The target is an archaeal thioredoxin-like fold domain-containing protein.

Target sequence: MRVSNDVLREIEITFFFTPDCESCEEVYEFIEENLERISTEIGVKVTLKPIEVFSHLSIAEELGIVAVPSILIGKRMIIGSKEKSELIDEIKEAIKEVVESE

Starting nanobody, numbered sequentially along its chain: QVQLQESGGGLVQAGGSLRLSCAASGRTDSISLVAWFRQTPGKEREFVAAIILSSGSTLYADSVKGRLTISRGNAKNTVSLQMNVLKPDDTAVYYCAALGKGPHLEPLYWGQGTQVTVSS

The two are predicted to dock like this:
């Protein structure tokens, strides 16, 4: 029996932010602009889900969110204080980890 | 870099009032927003109110509109939560939180909490 890898796996990036967070807006736009490129390079469909921390505090607290923006991919948390090119590389690495772990 | 301390909690009868205060120390010039949350035993911590310090704009949870008011406090680097017409359901530990400003990330700071108990 053949297991098909033709179907694009969908990987969701969860983006945590608060009201009045200028760095969140900048980082979110940057990631959003790069989603199609990342998806094509890795061969998966990457989507971006924003979660406002104050309205979803139980999730943020469970995940140990201590700063914004914070980015969750699988079980890996990226705190968005990195240089933009470094951030995209770390996102790609985290997505590859999820894909390889199945 | 920022420490938060709540005060003003206590025991009050239903229909009464309390004024909570959140005092910030440390690098307080970097704080952009202060919020209040509350937690009852066995439940998740929930949002109550926030104030954006630069504009004075406020946000409130629907459950508290008209009864609770967030404002700048009288003392420097303080934010107050005025709580009126208190109900037993308002019994909780109340936490303040602050959002810091930074060039690459905005840290969240939490206070230790202050108990509010509303007796019927």
């Amino acid at each position: 029996m053949r297991v098909s890898n033709d179907v694009l796996r969908e990987i969701e990036i969860t983006f945590f932010f608060t009201p009045d967070c200028e760095s969140c807006e900048e980082v979110y736009e940057f990631i959003e602009e790069n989603l199609e490129r990342i998806s094509t390079e890795i061969g998966v469909k990457v989507t971006l889900k924003p979660i406002e921390v104050f309205s979803h505090l139980s999730i943020a607290e469970e995940l140990g969110i201590v700063a914004v923006p914070s980015i969750l991919i699988g079980k890996r948390m990226i705190i968005g204080s990195k240089e933009k090119s470094e951030l995209i590389d770390e996102i790609k690495e985290a997505i590859k980890e999820v894909v390889e772990s199945e | 870099q920022v420490q938060l301390q709540e005060s003003g909690g206590g025991l009050v009868q239903a229909g009464g009032s309390l004024r909570l205060s959140c005092a910030a120390s440390g690098r307080t010039d970097s704080i952009s927003l202060v919020a209040w949350f509350r937690q009852t035993p066995g439940k998740e911590r929930e949002f109550v109110a926030a104030i954006i310090l630069s504009s004075g704009s406020t946000l409130y949870a629907d459950s508290v509109k008209g009864r609770l008011t967030i404002s700048r406090g009288n003392a420097k680097n303080t934010v107050s939560l005025q709580m009126n017409v208190l109900k037993p359901d308002d019994t909780a530990v109340y936490y303040c939180a602050a959002l810091g400003k930074g060039p690459h990330l905005e840290p969240l700071y939490w206070g230790q909490g202050t108990q509010v108990t509303v007796s019927s």

Every structure and outcome here is computed, and none rests on a binding measurement.

## Mutant 1: positions 59 and 99

Replacing binder Leu59 with Pro and Leu99 with Arg has a detrimental predicted effect on affinity. Leu59, in CDR2, grazes target Pro19, and Leu99, in CDR3, rests against target Thr18. The mutant cannot be placed reliably on the target. Proline may distort the backbone, or arginine may fit poorly in place of a nonpolar side chain, but the two effects cannot be separated. The starting design is retained.

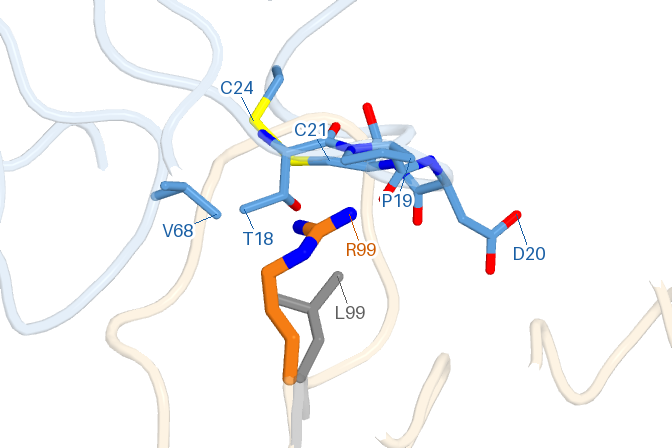
Leu99 to Arg is overlaid on the earlier pose, with the old side chain gray, the new one orange and target residues, including Thr18, Pro19 and Cys21, blue. Here and below, any dashes link polar atoms that lie close in one sampled model; the text counts only contacts that most of the models share.

## Mutant 2: position 106

According to the structural model, Tyr in place of binder Glu106 increases binding to the target. The CDR3 glutamate lies against target Cys21 and shares a main-chain hydrogen bond with target Val68. The tyrosine instead contacts target Val66, while binder Ser32 gains a hydrogen bond to target Asp20. An aromatic ring plausibly suits this largely nonpolar patch better than a charged group. Tyr106 is carried forward.

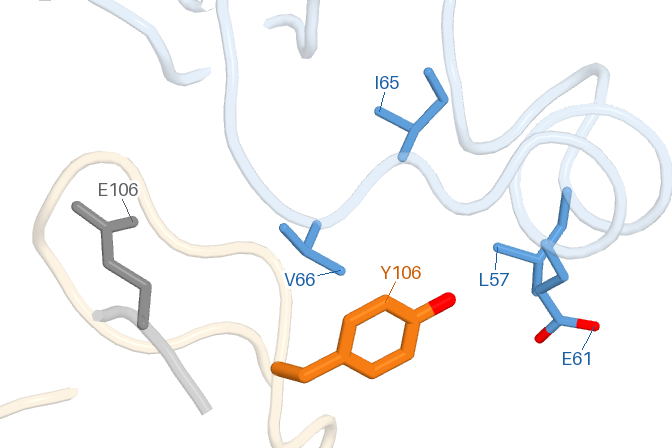
Glu106 to Tyr is shown near target Leu57, Glu61, Ile65 and Val66, with the old binder overlaid on the new pose.

## Mutant 3: positions 32 and 52

Per the model, changing binder Ser32 to Ala and Ile52 to Tyr probably impairs recognition severely. Ser32, in CDR1, hydrogen-bonds to target Asp20, and Ile52, in CDR2, sits against target Pro19 and Asp20. No dependable pose emerges for the mutant. Alanine lacks the bonding hydroxyl and tyrosine adds considerable bulk, so either could be responsible. Neither is kept.

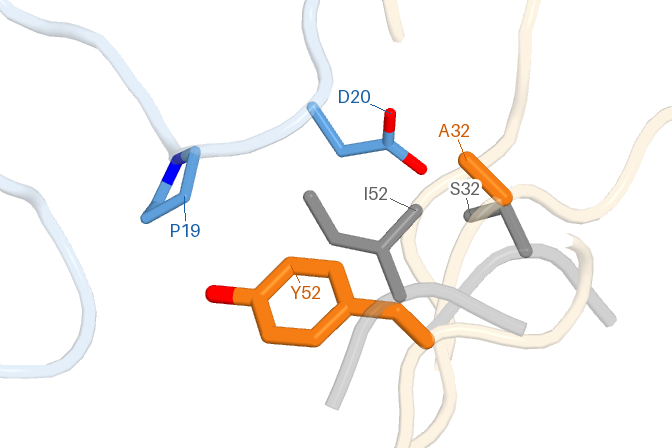
Ser32 to Ala and Ile52 to Tyr are shown beside target Pro19 and Asp20.

## Mutant 4: position 105

For binder Leu105 to Arg, in CDR3, the expected effect on affinity is beneficial. In the best design so far, the leucine contacts target Val53, Ile65, Val66, Ala67 and Val68, and its backbone bonds to that of Val66. With arginine the pose shifts, and only the Ala67 contact remains. This reduced packing does not explain the gain, which may reflect how the whole binder settles. Arg105 joins Tyr106.

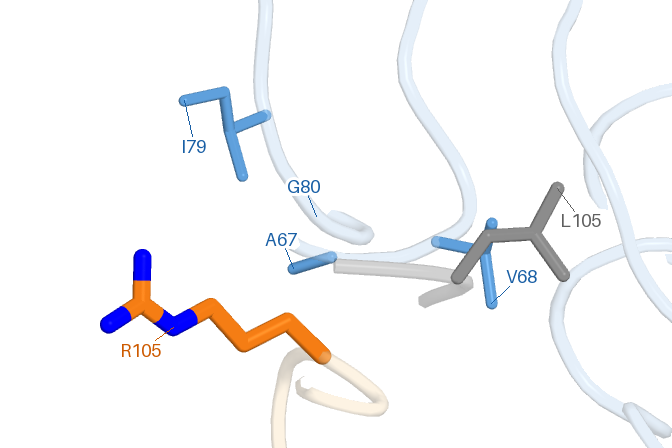
Leu105 to Arg is shown near target Ala67, Val68, Ile79 and Gly80, with the old binder overlaid on the new pose.

## Mutant 5: positions 32 and 104

Binder Ser32 to Thr together with His104 to Arg increases modelled binding. Ser32 only brushes target Asp20 in the shifted pose, whereas Thr32 forms a hydrogen bond to it. In CDR3, histidine and arginine make the same backbone hydrogen bonds to target Ser81. The branched threonine may hold its hydroxyl in a better orientation, although neither replacement is tested alone. Both enter the best design so far.

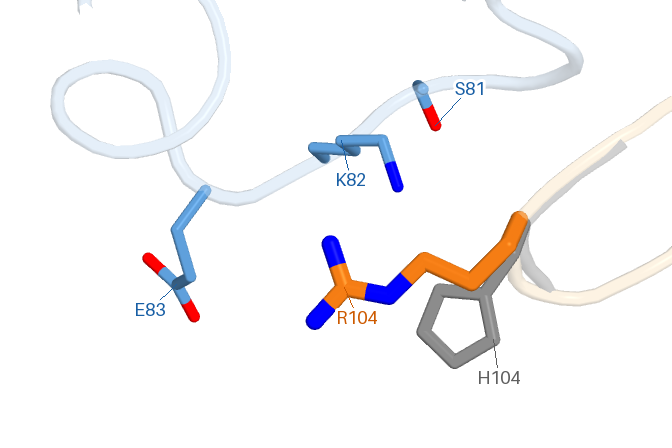
His104 to Arg is shown alongside target Ser81, Lys82 and Glu83.

## Mutant 6: position 103

The model suggests that binder Pro103 to His probably impairs recognition of the target. This CDR3 proline makes only glancing contact with target Ser81. Histidine finds no lasting contact, and the binder adopts a different pose. Because proline restricts the backbone, its value may lie in shaping the loop for its neighbors. Pro103 stays.

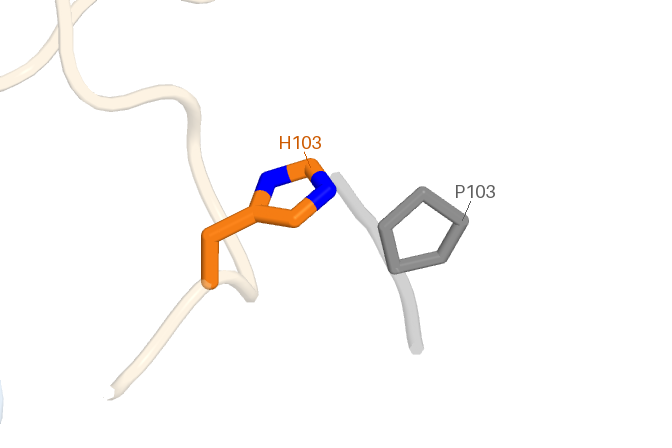
Pro103 to His is shown with the old binder overlaid on the new pose and no target residue near enough to draw.

## Mutant 7: position 33

The computed effect of binder Leu33 to Phe on affinity is strongly detrimental. Both side chains reach from CDR1 to target Pro19 and Phe54. Elsewhere, binder Leu59 loses target Pro19, while binder Leu108 gains target Ala67. Since the position remains hydrophobic, shape is the likelier problem: the larger, rigid ring may disturb the surrounding fit. Leu33 is retained.

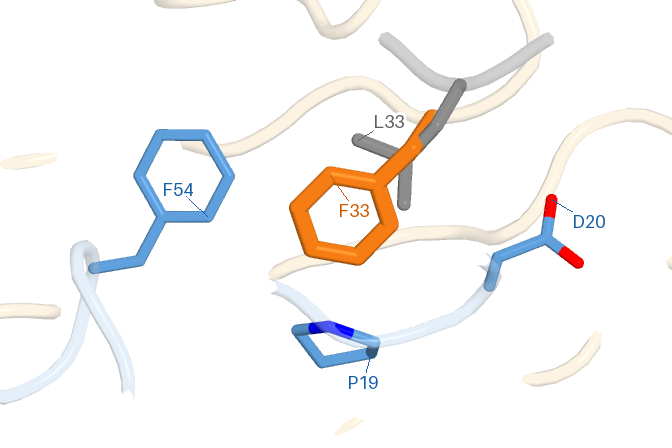
Leu33 to Phe is shown with target Pro19, Asp20 and Phe54.

## Mutant 8: position 101

According to the structural model, binder Lys101 to Gln greatly decreases binding. The CDR3 lysine just reaches target Glu22, while glutamine has no persistent partner. The hydrogen bond from binder Thr32 to target Asp20 also disappears. A positive charge may help near these acidic residues even without close contact, since electrostatic attraction acts at a distance. Lys101 remains.

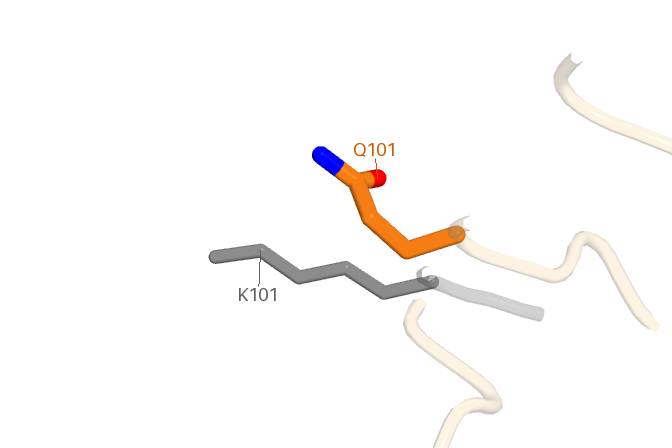
Lys101 to Gln is shown with the old binder overlaid on the new pose and no target residue within drawing range.

## Mutant 9: position 54

Per the model, binder Ser54 to Arg probably leaves recognition of the target intact. Neither residue at this CDR2 position engages the target consistently, which may explain why added length and charge make little difference. The replacement is not adopted.

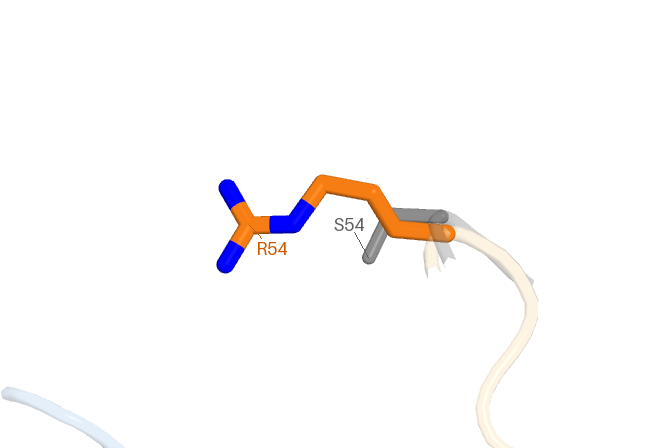
Ser54 to Arg is shown with no target residue close enough to include.

## Mutant 10: position 52

For binder Ile52 to His, the predicted effect on affinity is highly detrimental. Isoleucine rests against target Asp20, but the mutant has no trustworthy pose from which to read new contacts. A flat, polar imidazole may be a poor substitute for the branched aliphatic shape. Ile52 is kept.

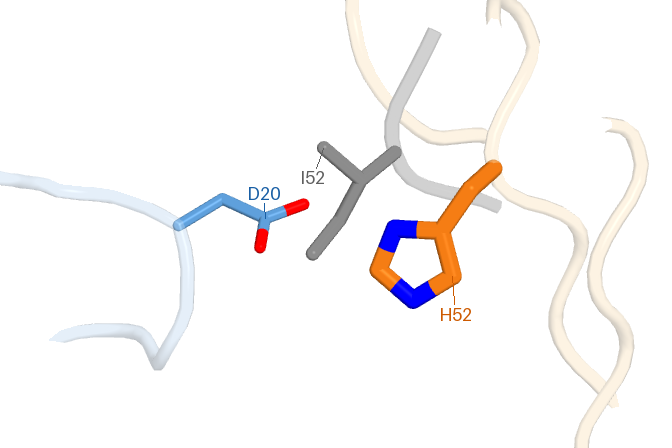
Ile52 to His is shown next to target Asp20.

## Mutant 11: positions 33 and 105

Binder Leu33 to Asp combined with Arg105 to Gly sharply decreases modelled binding. Leu33 ordinarily meets target Pro19 and Phe54, and Arg105 meets target Ala67; the mutant's placement is uncertain. Aspartate would bring a negative charge to a hydrophobic patch beside target Asp20, and glycine could loosen CDR3. Their separate contributions are unknown, and both are discarded.

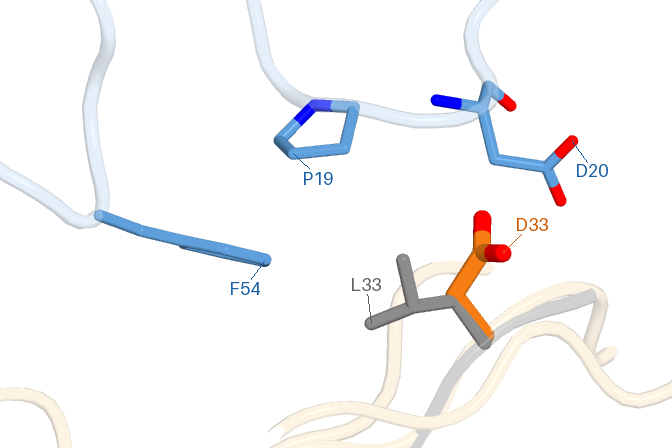
Leu33 to Asp is overlaid on the earlier pose near target Pro19, Asp20 and Phe54.

## Mutant 12: positions 32 and 35

In the model, changing binder Thr32 to Ser and Ala35 to Ser probably weakens recognition a great deal. Within CDR1, Thr32 bonds to target Asp20 and Ala35 lightly touches target Phe54. The mutant yields no reliable pose. Serine may hold the Asp20 bond less steadily, or a hydroxyl may be unwelcome beside the Phe54 ring, but the pair leaves this unresolved. Neither is carried forward.

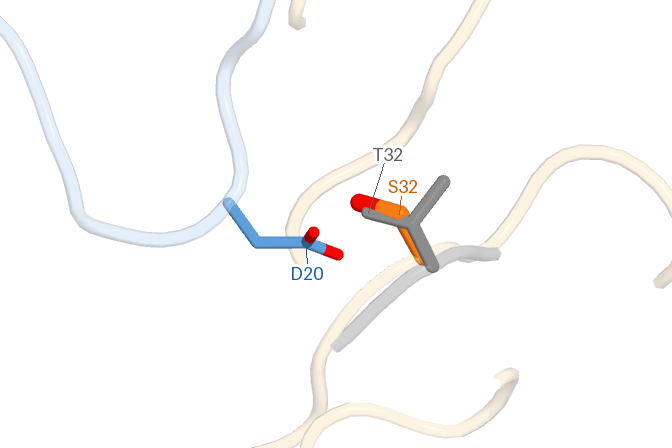
Thr32 to Ser is overlaid on the earlier pose beside target Asp20.

## Mutant 13: position 106

The expected effect of binder Tyr106 to Arg on affinity is strongly detrimental. In the best design so far, the tyrosine now lies against target Cys21 and Val68, with a main-chain hydrogen bond to the latter. Arginine preserves the Val68 interactions and bonds to the backbone of target Asp20, but gives up Cys21. Binder Thr32 loses its Asp20 bond and binder Leu99 leaves target Thr18, although binder Leu108 gains target Ala67. The new polar contact apparently fails to repay this disruption, and Tyr106 stays.

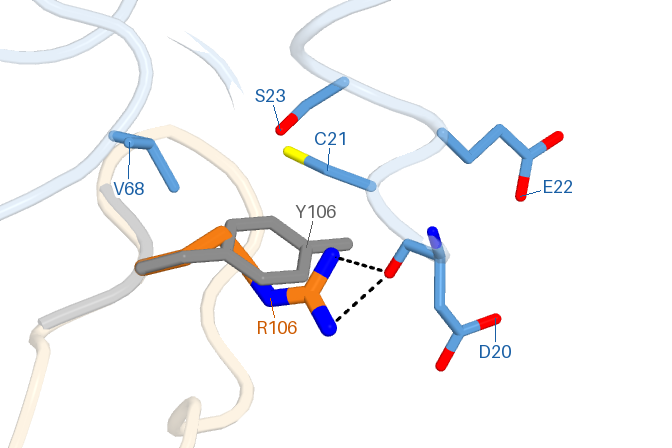
Tyr106 to Arg is shown among target Asp20, Cys21, Glu22, Ser23 and Val68.

## Mutant 14: position 52

According to the structural model, binder Ile52 to Lys greatly decreases binding. Lysine trades packing against target Asp20 for a salt bridge. Binder Leu33 also gains Asp20, and binder Arg104 adds a hydrogen bond to the target Ser81 backbone and contact with target Lys82, while binder Leu59 loses target Pro19. These mostly added contacts do not explain the result. Stripping water from the charged groups may cost more than the bridge returns. Ile52 is retained.

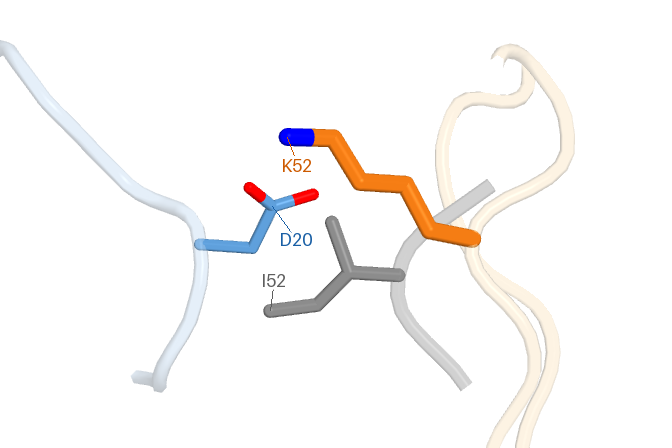
Ile52 to Lys is shown with target Asp20.

## Mutant 15: positions 33 and 105

Per the model, binder Leu33 to Phe with Arg105 to Trp probably impairs recognition severely. Phe33 keeps target Phe54 but loses Pro19, whereas Trp105 keeps target Ala67 and adds Gly80. Binder Leu108 also gains Ala67, but binder Thr32, Phe47 and Leu59 lose target Asp20, Phe54 and Pro19, respectively. Phe33 alone causes a large predicted loss, so it could account for this one without any harm from tryptophan. Both replacements are dropped.

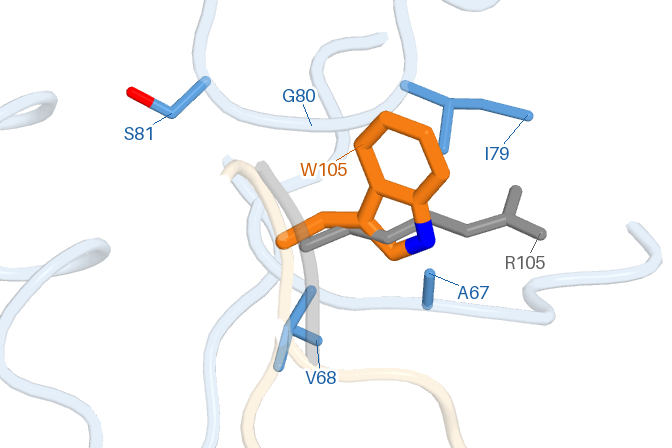
Arg105 to Trp is shown near target Ala67, Val68, Ile79, Gly80 and Ser81.

## Mutant 16: position 105

For binder Arg105 to Leu, essentially no effect on affinity is expected. Both residues lean on target Ala67. Arginine's earlier advantage over leucine therefore seems to depend on context, and its charge appears dispensable once Thr32 and Arg104 are present. The best design so far keeps Arg105.

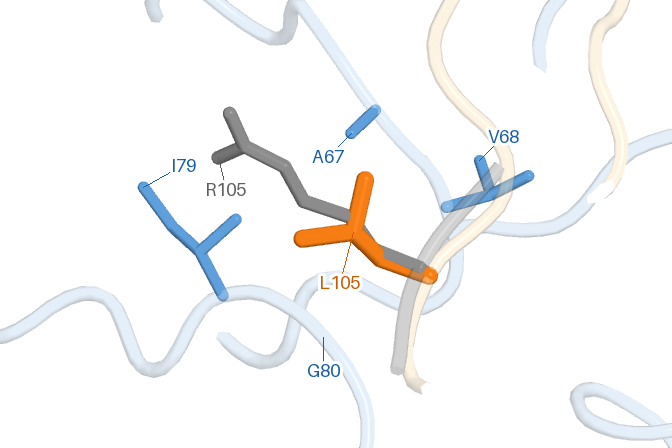
Arg105 to Leu is shown near target Ala67, Val68, Ile79 and Gly80.

## Mutant 17: position 106

Binder Tyr106 to Phe decreases binding in the structural model. Both rings contact target Cys21 and Val68, and the main-chain hydrogen bond to Val68 persists, so the contacts do not explain the loss. The tyrosine hydroxyl may suit the polar edge near target Glu22 and Ser23, though no specific bond is evident. Tyr106 remains.

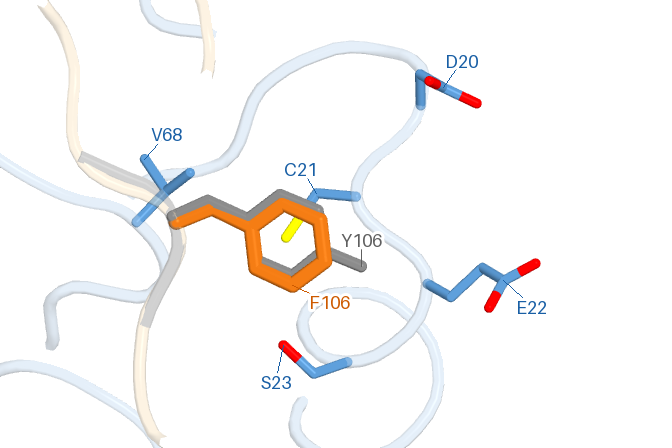
Tyr106 to Phe is shown among target Asp20, Cys21, Glu22, Ser23 and Val68.

## Mutant 18: position 35

The model indicates that binder Ala35 to Met probably causes a large loss of recognition. Methionine presses against target Phe54, which alanine only skims. However, binder Leu33 loses target Pro19 and Phe54, and framework Phe47 of the binder also loses Phe54. The longer side chain seems to crowd its neighbors away from the ring. Ala35 is kept.

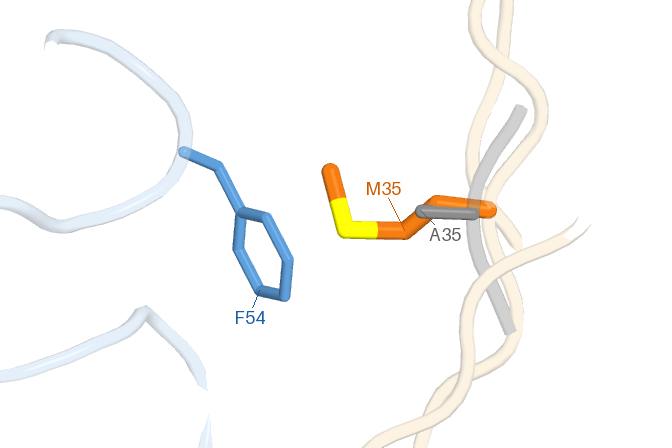
Ala35 to Met is shown beside target Phe54.

## The resulting design

The best design overall is mutant 5, which carries Ser32 to Thr, His104 to Arg, Leu105 to Arg and Glu106 to Tyr. It is predicted to bind far better than the starting nanobody, with moderate confidence in the modelled interface.

Final sequence: QVQLQESGGGLVQAGGSLRLSCAASGRTDSITLVAWFRQTPGKEREFVAAIILSSGSTLYADSVKGRLTISRGNAKNTVSLQMNVLKPDDTAVYYCAALGKGPRRYPLYWGQGTQVTVSS

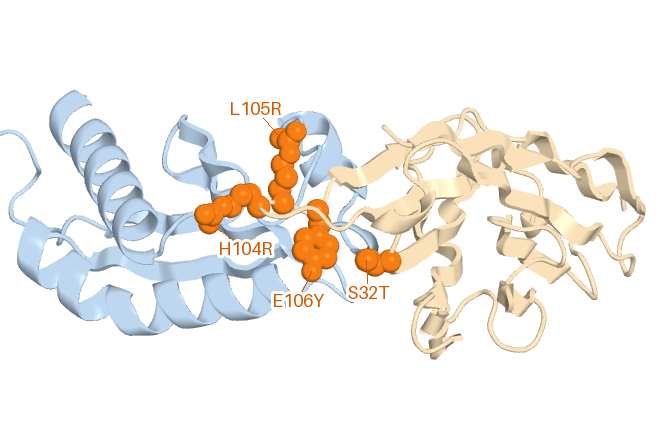
The whole final complex is shown with the target pale blue, the binder pale orange and side chains that differ from the start as orange spheres.

## What the predictions favor

The predictions favor a closely fitted hydrophobic surface around target Pro19, Phe54 and Leu57. Binder Leu33, Phe37, Phe47 and Leu108 surround Phe54, while binder Phe37, Arg45 and Trp110 cover Leu57. Binder Leu59 and Leu99 meet target Pro19 and Thr18, respectively. From the binder's framework, Glu44 hydrogen-bonds to target Ser58 and Arg45 forms a salt bridge with target Glu61. The framework positions and Leu108 are never varied, so their importance is inferred from contacts alone.

Near target Asp20, the preferred binder has a hydrogen-bonding threonine at 32 and a branched, nonpolar isoleucine at 52. In CDR3, it has lysine at 101, proline at 103 and tyrosine at 106, with the backbones of 104, 106 and 108 bonded to target Ser81, Val68 and Val66. Binder position 105 accepts arginine or leucine in this setting, and position 54 accepts serine or arginine.

The predictions argue against extra bulk at binder positions 33 and 35, histidine or lysine at 52, loss of the charge at 101, and a charged residue or loss of the hydroxyl at 106. They favor preserving the existing fit over adding a contact that displaces its neighbors.